# A helical minibinder against the acetolactate synthase small subunit

The starting design was a 90-residue minibinder that laid its second and third helices against a largely helical face of the acetolactate synthase small subunit from a Planctomycetota bacterium. Every structure here, and every gain, loss or tie in binding, was computed rather than measured.

Target sequence: MAKIVPVVKVQDFIGQDVVARDLMLISVTCPPEKRPEMMALIEMFNGKVVDIAQKIVMVEIAGPESKIEAFIDACRPYGIKSMVRTGTVAMARQTRTKTEE

Starting binder: HLSEEDKEEVKELLRQARALIAELRRILDEEGDEFSDRDKEDLREILEELEKLEKKFENPSNGNYGTMRNVLKRVIPVQIKRIEKIKARQ

This is the structural model for those sequences.
């Protein structure tokens, strides 16, 4: 059944500089013999292991869309069982100049 | 005991990682004006991730060249693709 979703304001960010983030939970096939390489892979992307089963590791990854997609691609050879993403949330930058101290 | 082929592949992959690190540093230092703040943040994060990778594997522990090779083979191509995507937005 289709849900009625209220229309929220859609901001067009074309040509505008933004801060953008996405959160993903992903379950990857990972038998015990591949766990050391999987743990190193997760570490390289600053991911967090949130569940472990016999042949599955569930990982939380947060960051810009490019990071999320890179991690998905890196996991593809292992086999992706499932994934959910919040989708990109974005906010216009308040300042473009780095604060000096 | 690791094969010489695994060891040489790890060396080549690390050389690629170091070349990417050098390229990213040059881009951020010399071409930063051509990128949005968002894209510069992405490039800096990639740089940090590649530096972490290089540091983790520059002094390998006993008997892990196979693991090192596999991790490098997963990480390096996806980071190259990510960098190229960002550069193409310019």
């Amino acid at each position: 059944m289709a849900k009625i979703v209220p229309v929220v304001k859609v901001q067009d960010f074309i040509g505008q500089d933004v801060v953008a983030r996405d959160l993903m939970l992903i379950s990857v096939t990972c038998p015990p013999e591949k766990r050391p390489e999987m743990m190193a892979l997760i570490e390289m992307f600053n991911g967090k292991v949130v569940d472990i089963a016999q042949k599955i590791v569930m990982v939380e990854i947060a960051g810009p869309e490019s990071k999320i997609e890179a991690f998905i691609d890196a996991c593809r050879p292992y086999g992706i069982k499932s994934m959910v993403r919040t989708g990109t949330v974005a906010m216009a930058r308040q300042t473009r100049t780095k604060t000096e101290e | 005991h690791l094969s010489e082929e695994d060891k040489e592949e790890v060396k080549e992959l690390l050389r690629q990682a170091r070349a990417l690190i050098a390229e990213l540093r040059r881009i951020l230092d010399e071409e930063g004006d051509e990128f949005s703040d968002r894209d510069k943040e992405d490039l800096r994060e990639i740089l940090e991730e590649l530096e972490k990778l290089e540091k983790k594997f520059e002094n390998p522990s006993n008997g892990n060249y196979g693991t090192m090779r596999n991790v490098l083979k997963r990480v390096i191509p996806v980071q190259i693709k990510r960098i190229e995507k960002i550069k193409a937005r310019q």

In the middle of the interface, binder L53 and V75 met target M44, while binder K52 and K56 reached target E43. Helix 2 also passed target P64, K67 and R93. Helix 3 ran from target E37, across A74 and Y78, to S66 and E69. Each variant was built on, and compared with, the best design so far, called the reference.

## The two contact helices

The D37H+V78L variant was classed as neutral for predicted affinity, so the starting design remained the reference. Histidine lay against target R93 as the aspartate had. Leucine stayed on target D73 and A74 but left A70, and binder K81 lost its salt bridge to target D73. New contacts from binder E49 to target M44 and F45 may have compensated.

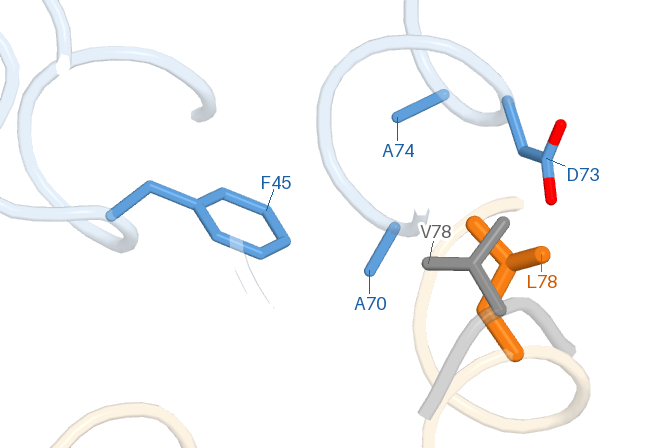
V78L beside target F45, A70, D73 and A74, with the old side chain gray, the new one orange and target residues blue. Only one of the repeated predictions is pictured each time, with dashes for its possible hydrogen bonds; the text counts only contacts that most of the models share.

Following E49D+L53R, predicted binding was sharply reduced. Arginine abandoned the leucine's contact with target M44 for the backbone of A40 and a salt bridge to E43, while binder D49 settled against target M44. The pose shifted, and binder K52 lost its hydrogen bonds. A charge may be ill suited to this nonpolar spot, though neither mutation was isolated.

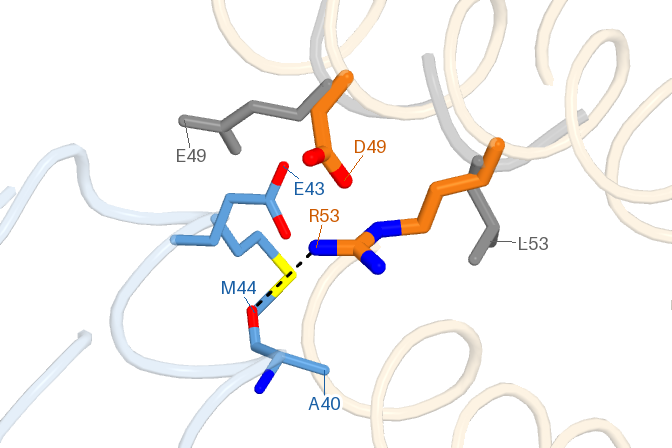
E49D+L53R near target A40, E43 and M44, with the old binder laid onto the new pose.

Modelled engagement of the target by the V71I variant waned. Isoleucine touched target E37 and A40 just as valine had, but binder T67 came away from target E37. The extra carbon perhaps crowded a site that valine already filled.

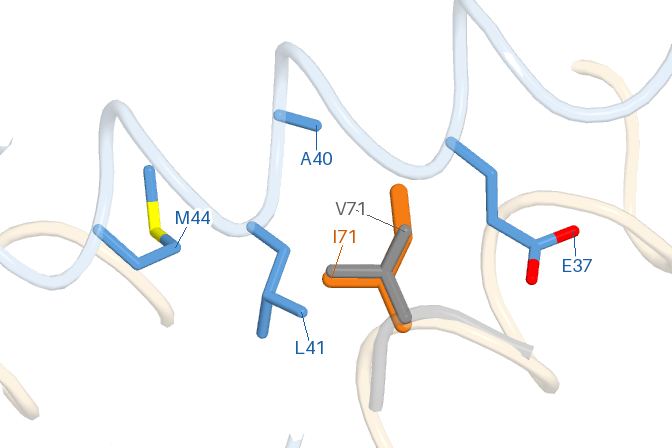
V71I with target E37, A40, L41 and M44.

Grafting R82Y onto the reference greatly loosened its predicted grip. Arginine had lain along target S66 and K67, hydrogen-bonding to the serine; tyrosine turned to target E69, A70 and D73, hydrogen-bonding to the glutamate. On the other helix, binder K52 lost its hydrogen bonds and its contact with target M44, suggesting that the ring disturbed the wider fit.

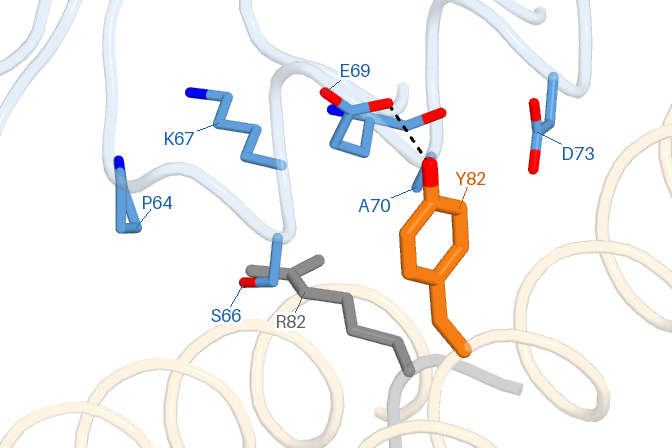
R82Y among target S66, K67, E69, A70 and D73.

With D37A+P77R, the design was predicted to be a better binder, and it became the reference. Alanine gave up the aspartate's contact with target R93 and only grazed Q16, while binder position 77 had no lasting target contact before or after. The contacts did not explain the gain. Removing a proline from helix 3 may have steadied it, but that was not tested alone.

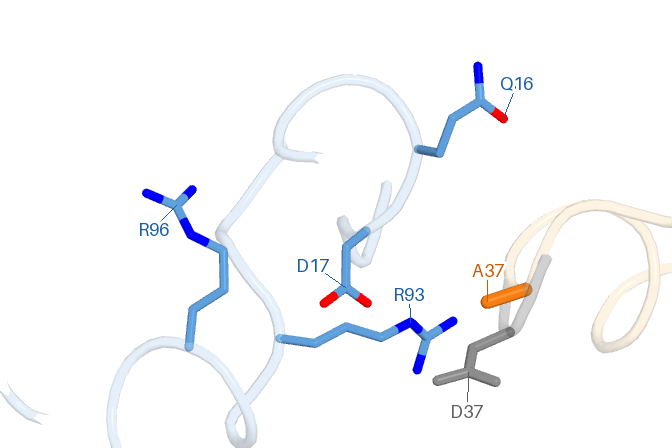
D37A near target Q16, D17, R93 and R96.

## Around target F45 and the neighbouring helix

The S36T+E49D variant was classed as lowering predicted affinity. Binder position 36, in a loop, made no stable target contact in either form. The glutamate at binder position 49 had brushed target M44, F45 and K67, and the shorter aspartate brushed M44 and N46. Such faint contacts offered little explanation.

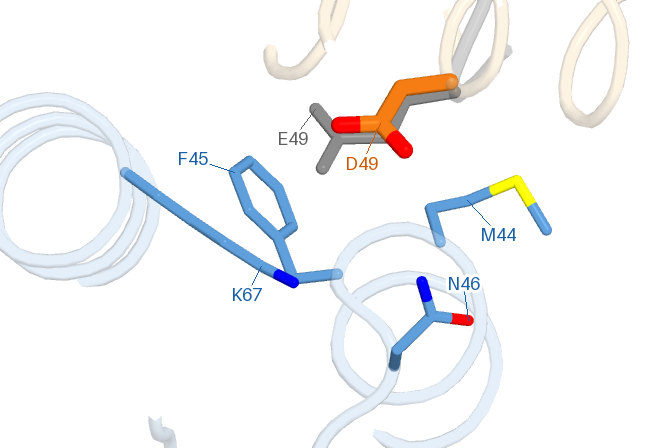
E49D beside target M44, F45, N46 and K67.

After R74K+R82N, computed binding fell steeply. Lysine preserved the salt bridge to target E37 and the contacts with L41 and Y78, exchanging A74 for P77. Asparagine hydrogen-bonded to the backbone of target S66 but no longer lay along S66 and K67. Lost reach at binder position 82 was a plausible cause, although the lysine could have contributed.

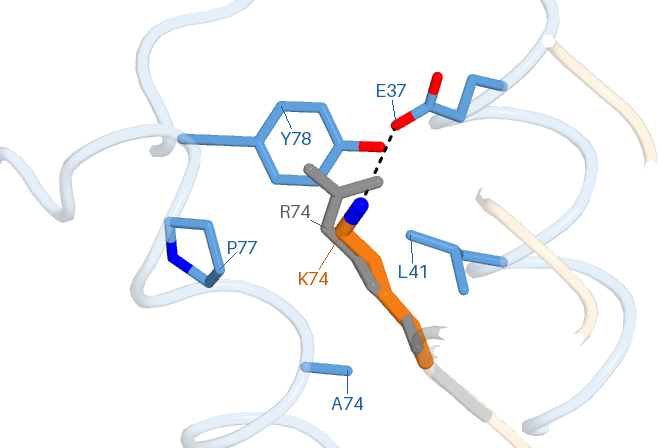
R74K among target E37, L41, A74, P77 and Y78.

Predicted engagement by the E49I+L53F variant weakened greatly. Isoleucine rested on target F45, which the glutamate had only skimmed, and phenylalanine took over the leucine's contact with target M44. However, binder V75 lost target M44 and binder R74 lost target L41, so added bulk on helix 2 may have held helix 3 off the surface.

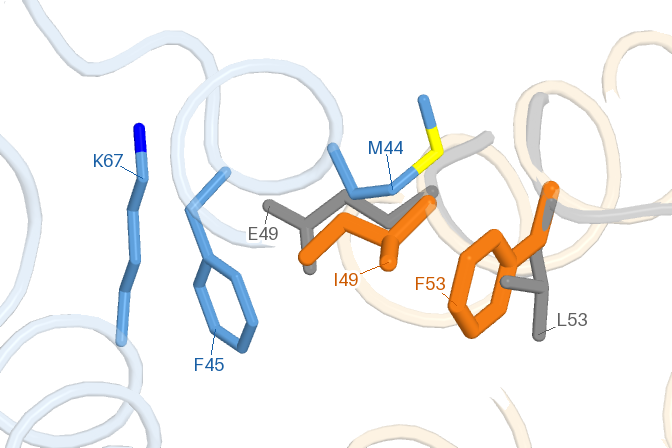
E49I+L53F with target M44, F45 and K67.

Adding E49P+R82F to the reference loosened its modelled grip. Proline sat more closely on target M44 and F45 than the glutamate had, though it tends to strain a helix. Phenylalanine left target S66 and K67 for E69, A70 and D73, much as tyrosine had, and binder V75 again lost target M44. Either mutation could have been costly.

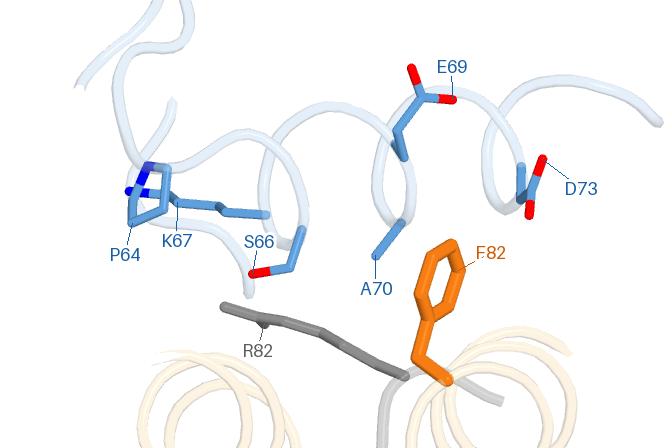
R82F among target S66, K67, E69, A70 and D73.

## Along helix 2, from target P64 to E43

E45I gave what was predicted to be a better binder, and it was carried forward in the new reference. The glutamate's salt bridge to target K67 gave way to a nonpolar contact with target P64. Exposed salt bridges often contribute little because water competes for both charges, so covering the proline ring was probably the better use of this position.

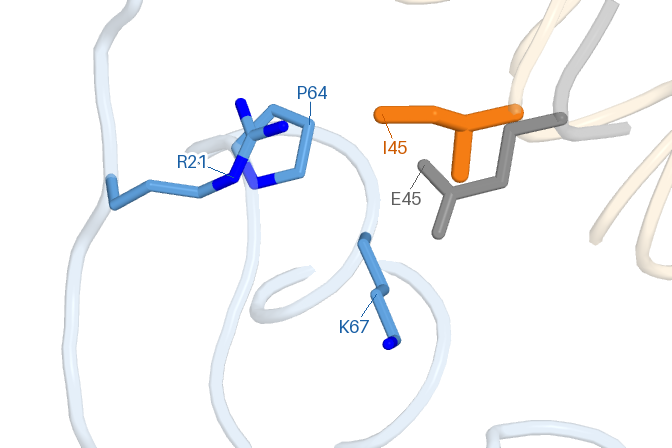
E45I beside target R21, P64 and K67.

The E49D+K52I variant was computed to be strongly affinity-reducing. Aspartate gained a salt bridge to target K67. The binder's lysine, however, had hydrogen-bonded to target N46 and the backbone of E43 while lying across E43 and M44, which isoleucine scarcely reached. Losing those bonds probably hurt, though the aspartate may have shared the cost.

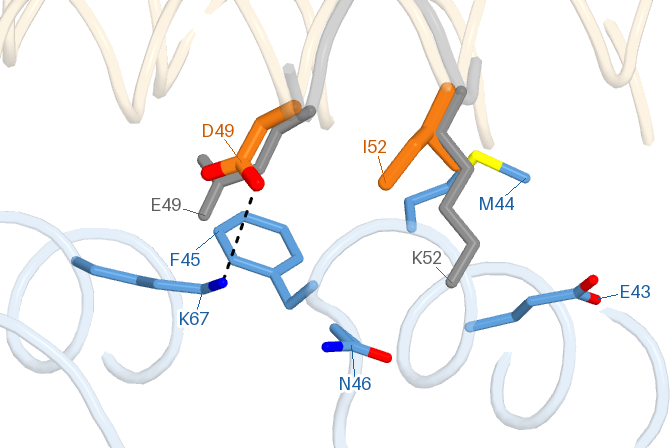
E49D+K52I with target E43, M44, N46 and K67.

Following E41W+K52R, predicted binding was reduced. Tryptophan made only glancing contact with target R21 and R93, where glutamate had formed salt bridges. Arginine kept the lysine's charge but bonded to the backbone of target M44 in place of E43 and N46. Both mutations removed polar pairings, and their effects could not be separated.

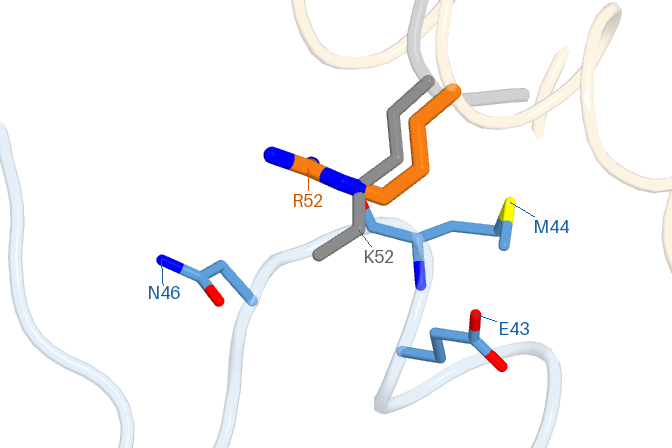
K52R near target E43, M44 and N46.

Modelled engagement by the E41Q+E49D variant dropped sharply. Neutral glutamine replaced the salt bridges to target R21 and R93 with a hydrogen bond to R93. Aspartate again paired with target K67, while binder Q79 lost target F45 and binder D42 lost its bond to target S66. The new charge pair apparently could not cover these losses.

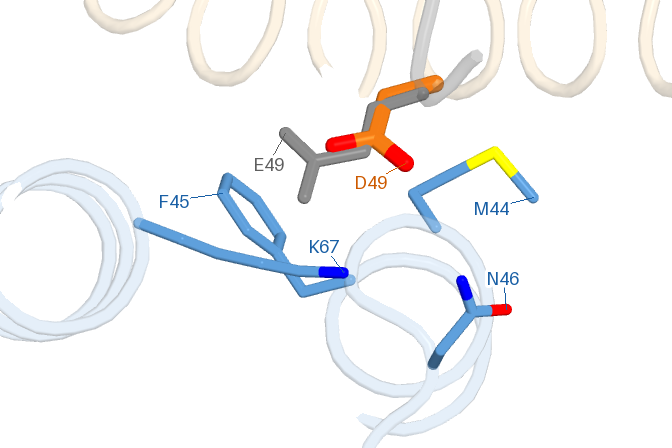
E49D with target M44, F45, N46 and K67.

Grafting K56H onto the reference left its predicted grip about the same, and the mutation was not kept. Histidine retained contact with target M44 but gave up A40 and the salt bridge to E43, which suggested that this charge pair was dispensable.

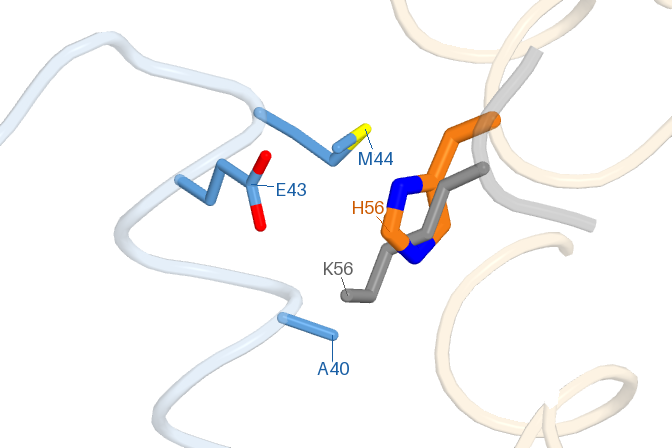
K56H beside target A40, E43 and M44.

## Helix 3 against target S66 to Y78

With E41V+R74S, the design was expected to be a far poorer binder. Valine touched target D17 instead of pairing with R21 and R93. Arginine had spanned target A74, P77 and Y78, whereas serine sat by A70, D73 and A74, hydrogen-bonding to D73 and the A74 backbone. The whole binder adopted a different pose, perhaps because both helices lost a foothold at once.

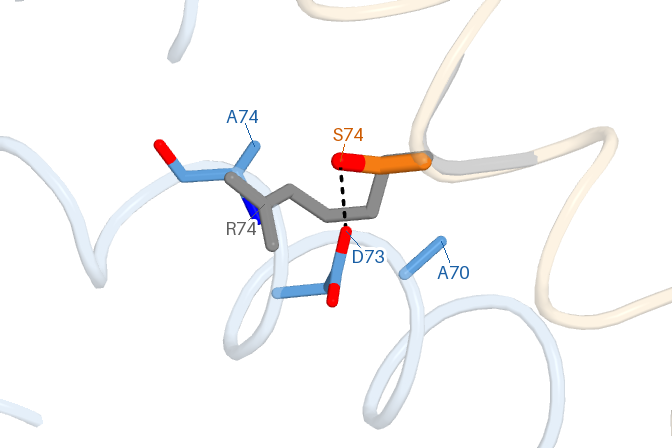
R74S near target A70, D73 and A74, with the old binder laid onto the new pose.

R82E was classed as reducing predicted affinity. Glutamate touched target S66 and A70 but lacked the arginine's hydrogen bond to S66 and its contact with K67. It also brought a negative charge close to target D73, so repulsion may have added to the cost of losing the arginine.

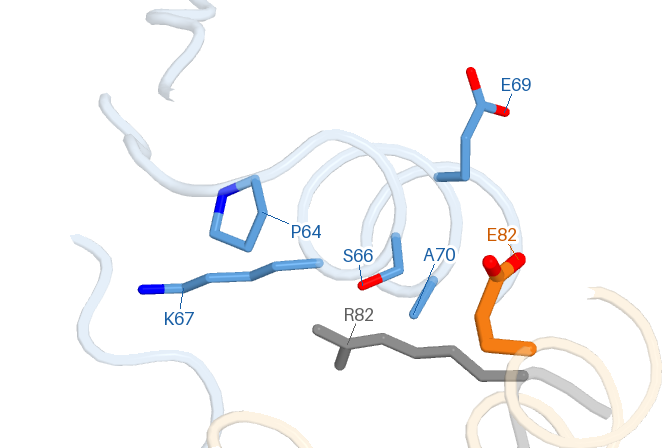
R82E among target S66, K67, E69 and A70.

Following D39S+R74I, predicted binding was enhanced, and both mutations were kept. Binder position 39 made no persistent target contact either way. Isoleucine retained target A74 and Y78 and exchanged P77 for L41, while binder T67 picked up target P36. A branched hydrocarbon plausibly suited this nonpolar patch better than arginine, though an indirect effect of the serine could not be excluded.

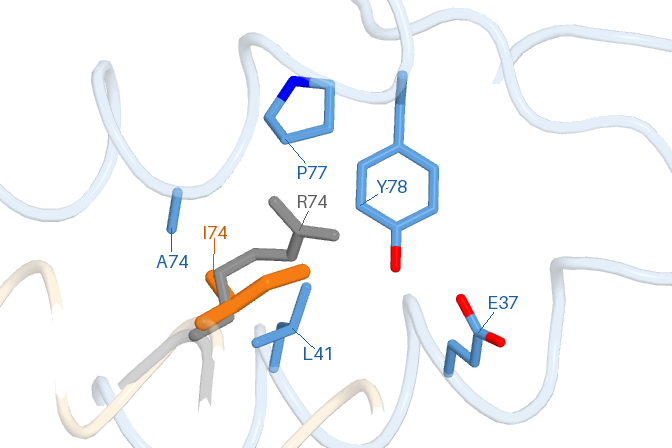
R74I among target E37, L41, A74, P77 and Y78.

## The interface as a whole

The best design overall carried D37A+D39S+E45I+R74I+P77R and was predicted to bind far better than the start, with a confidently modelled interface.

Final binder: HLSEEDKEEVKELLRQARALIAELRRILDEEGDEFSARSKEDLRIILEELEKLEKKFENPSNGNYGTMRNVLKIVIRVQIKRIEKIKARQ

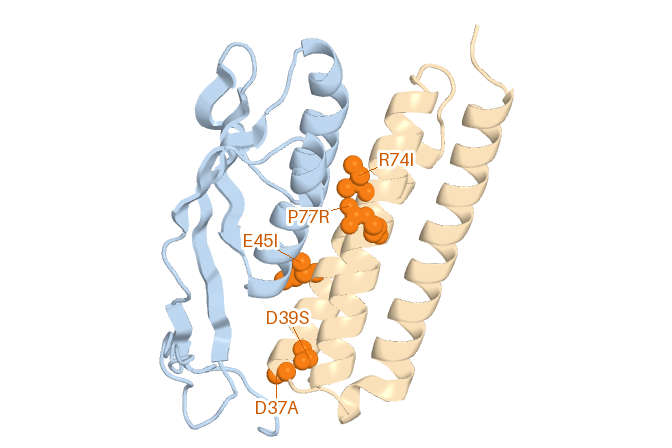
The final complex, with the target pale blue, the binder pale orange and side chains that differ from the start as orange spheres.

The predictions favored moderately sized aliphatic side chains on the target's nonpolar patches: binder I45 on target P64, binder L53 and V75 on target M44, and binder V71 on target A40. Binder I74, against target L41, A74 and Y78, fitted the same picture, although only E45I showed a gain on its own.

Around these, the predictions favored keeping particular polar partners: binder E41 for target R21 and R93, binder K52 for target N46 and the E43 backbone, and binder R82 for target S66. The case was firmest for R82, where single mutations to a ring or an acid both lost ground. Binder positions 56 and 78 appeared more forgiving.

The predictions argued against enlarging binder V71 and, from paired mutations only, against arginine or phenylalanine at binder position 53. They also favored leaving binder E49 alone despite its faint contacts, since every variant that replaced it fared worse, though always alongside a second mutation.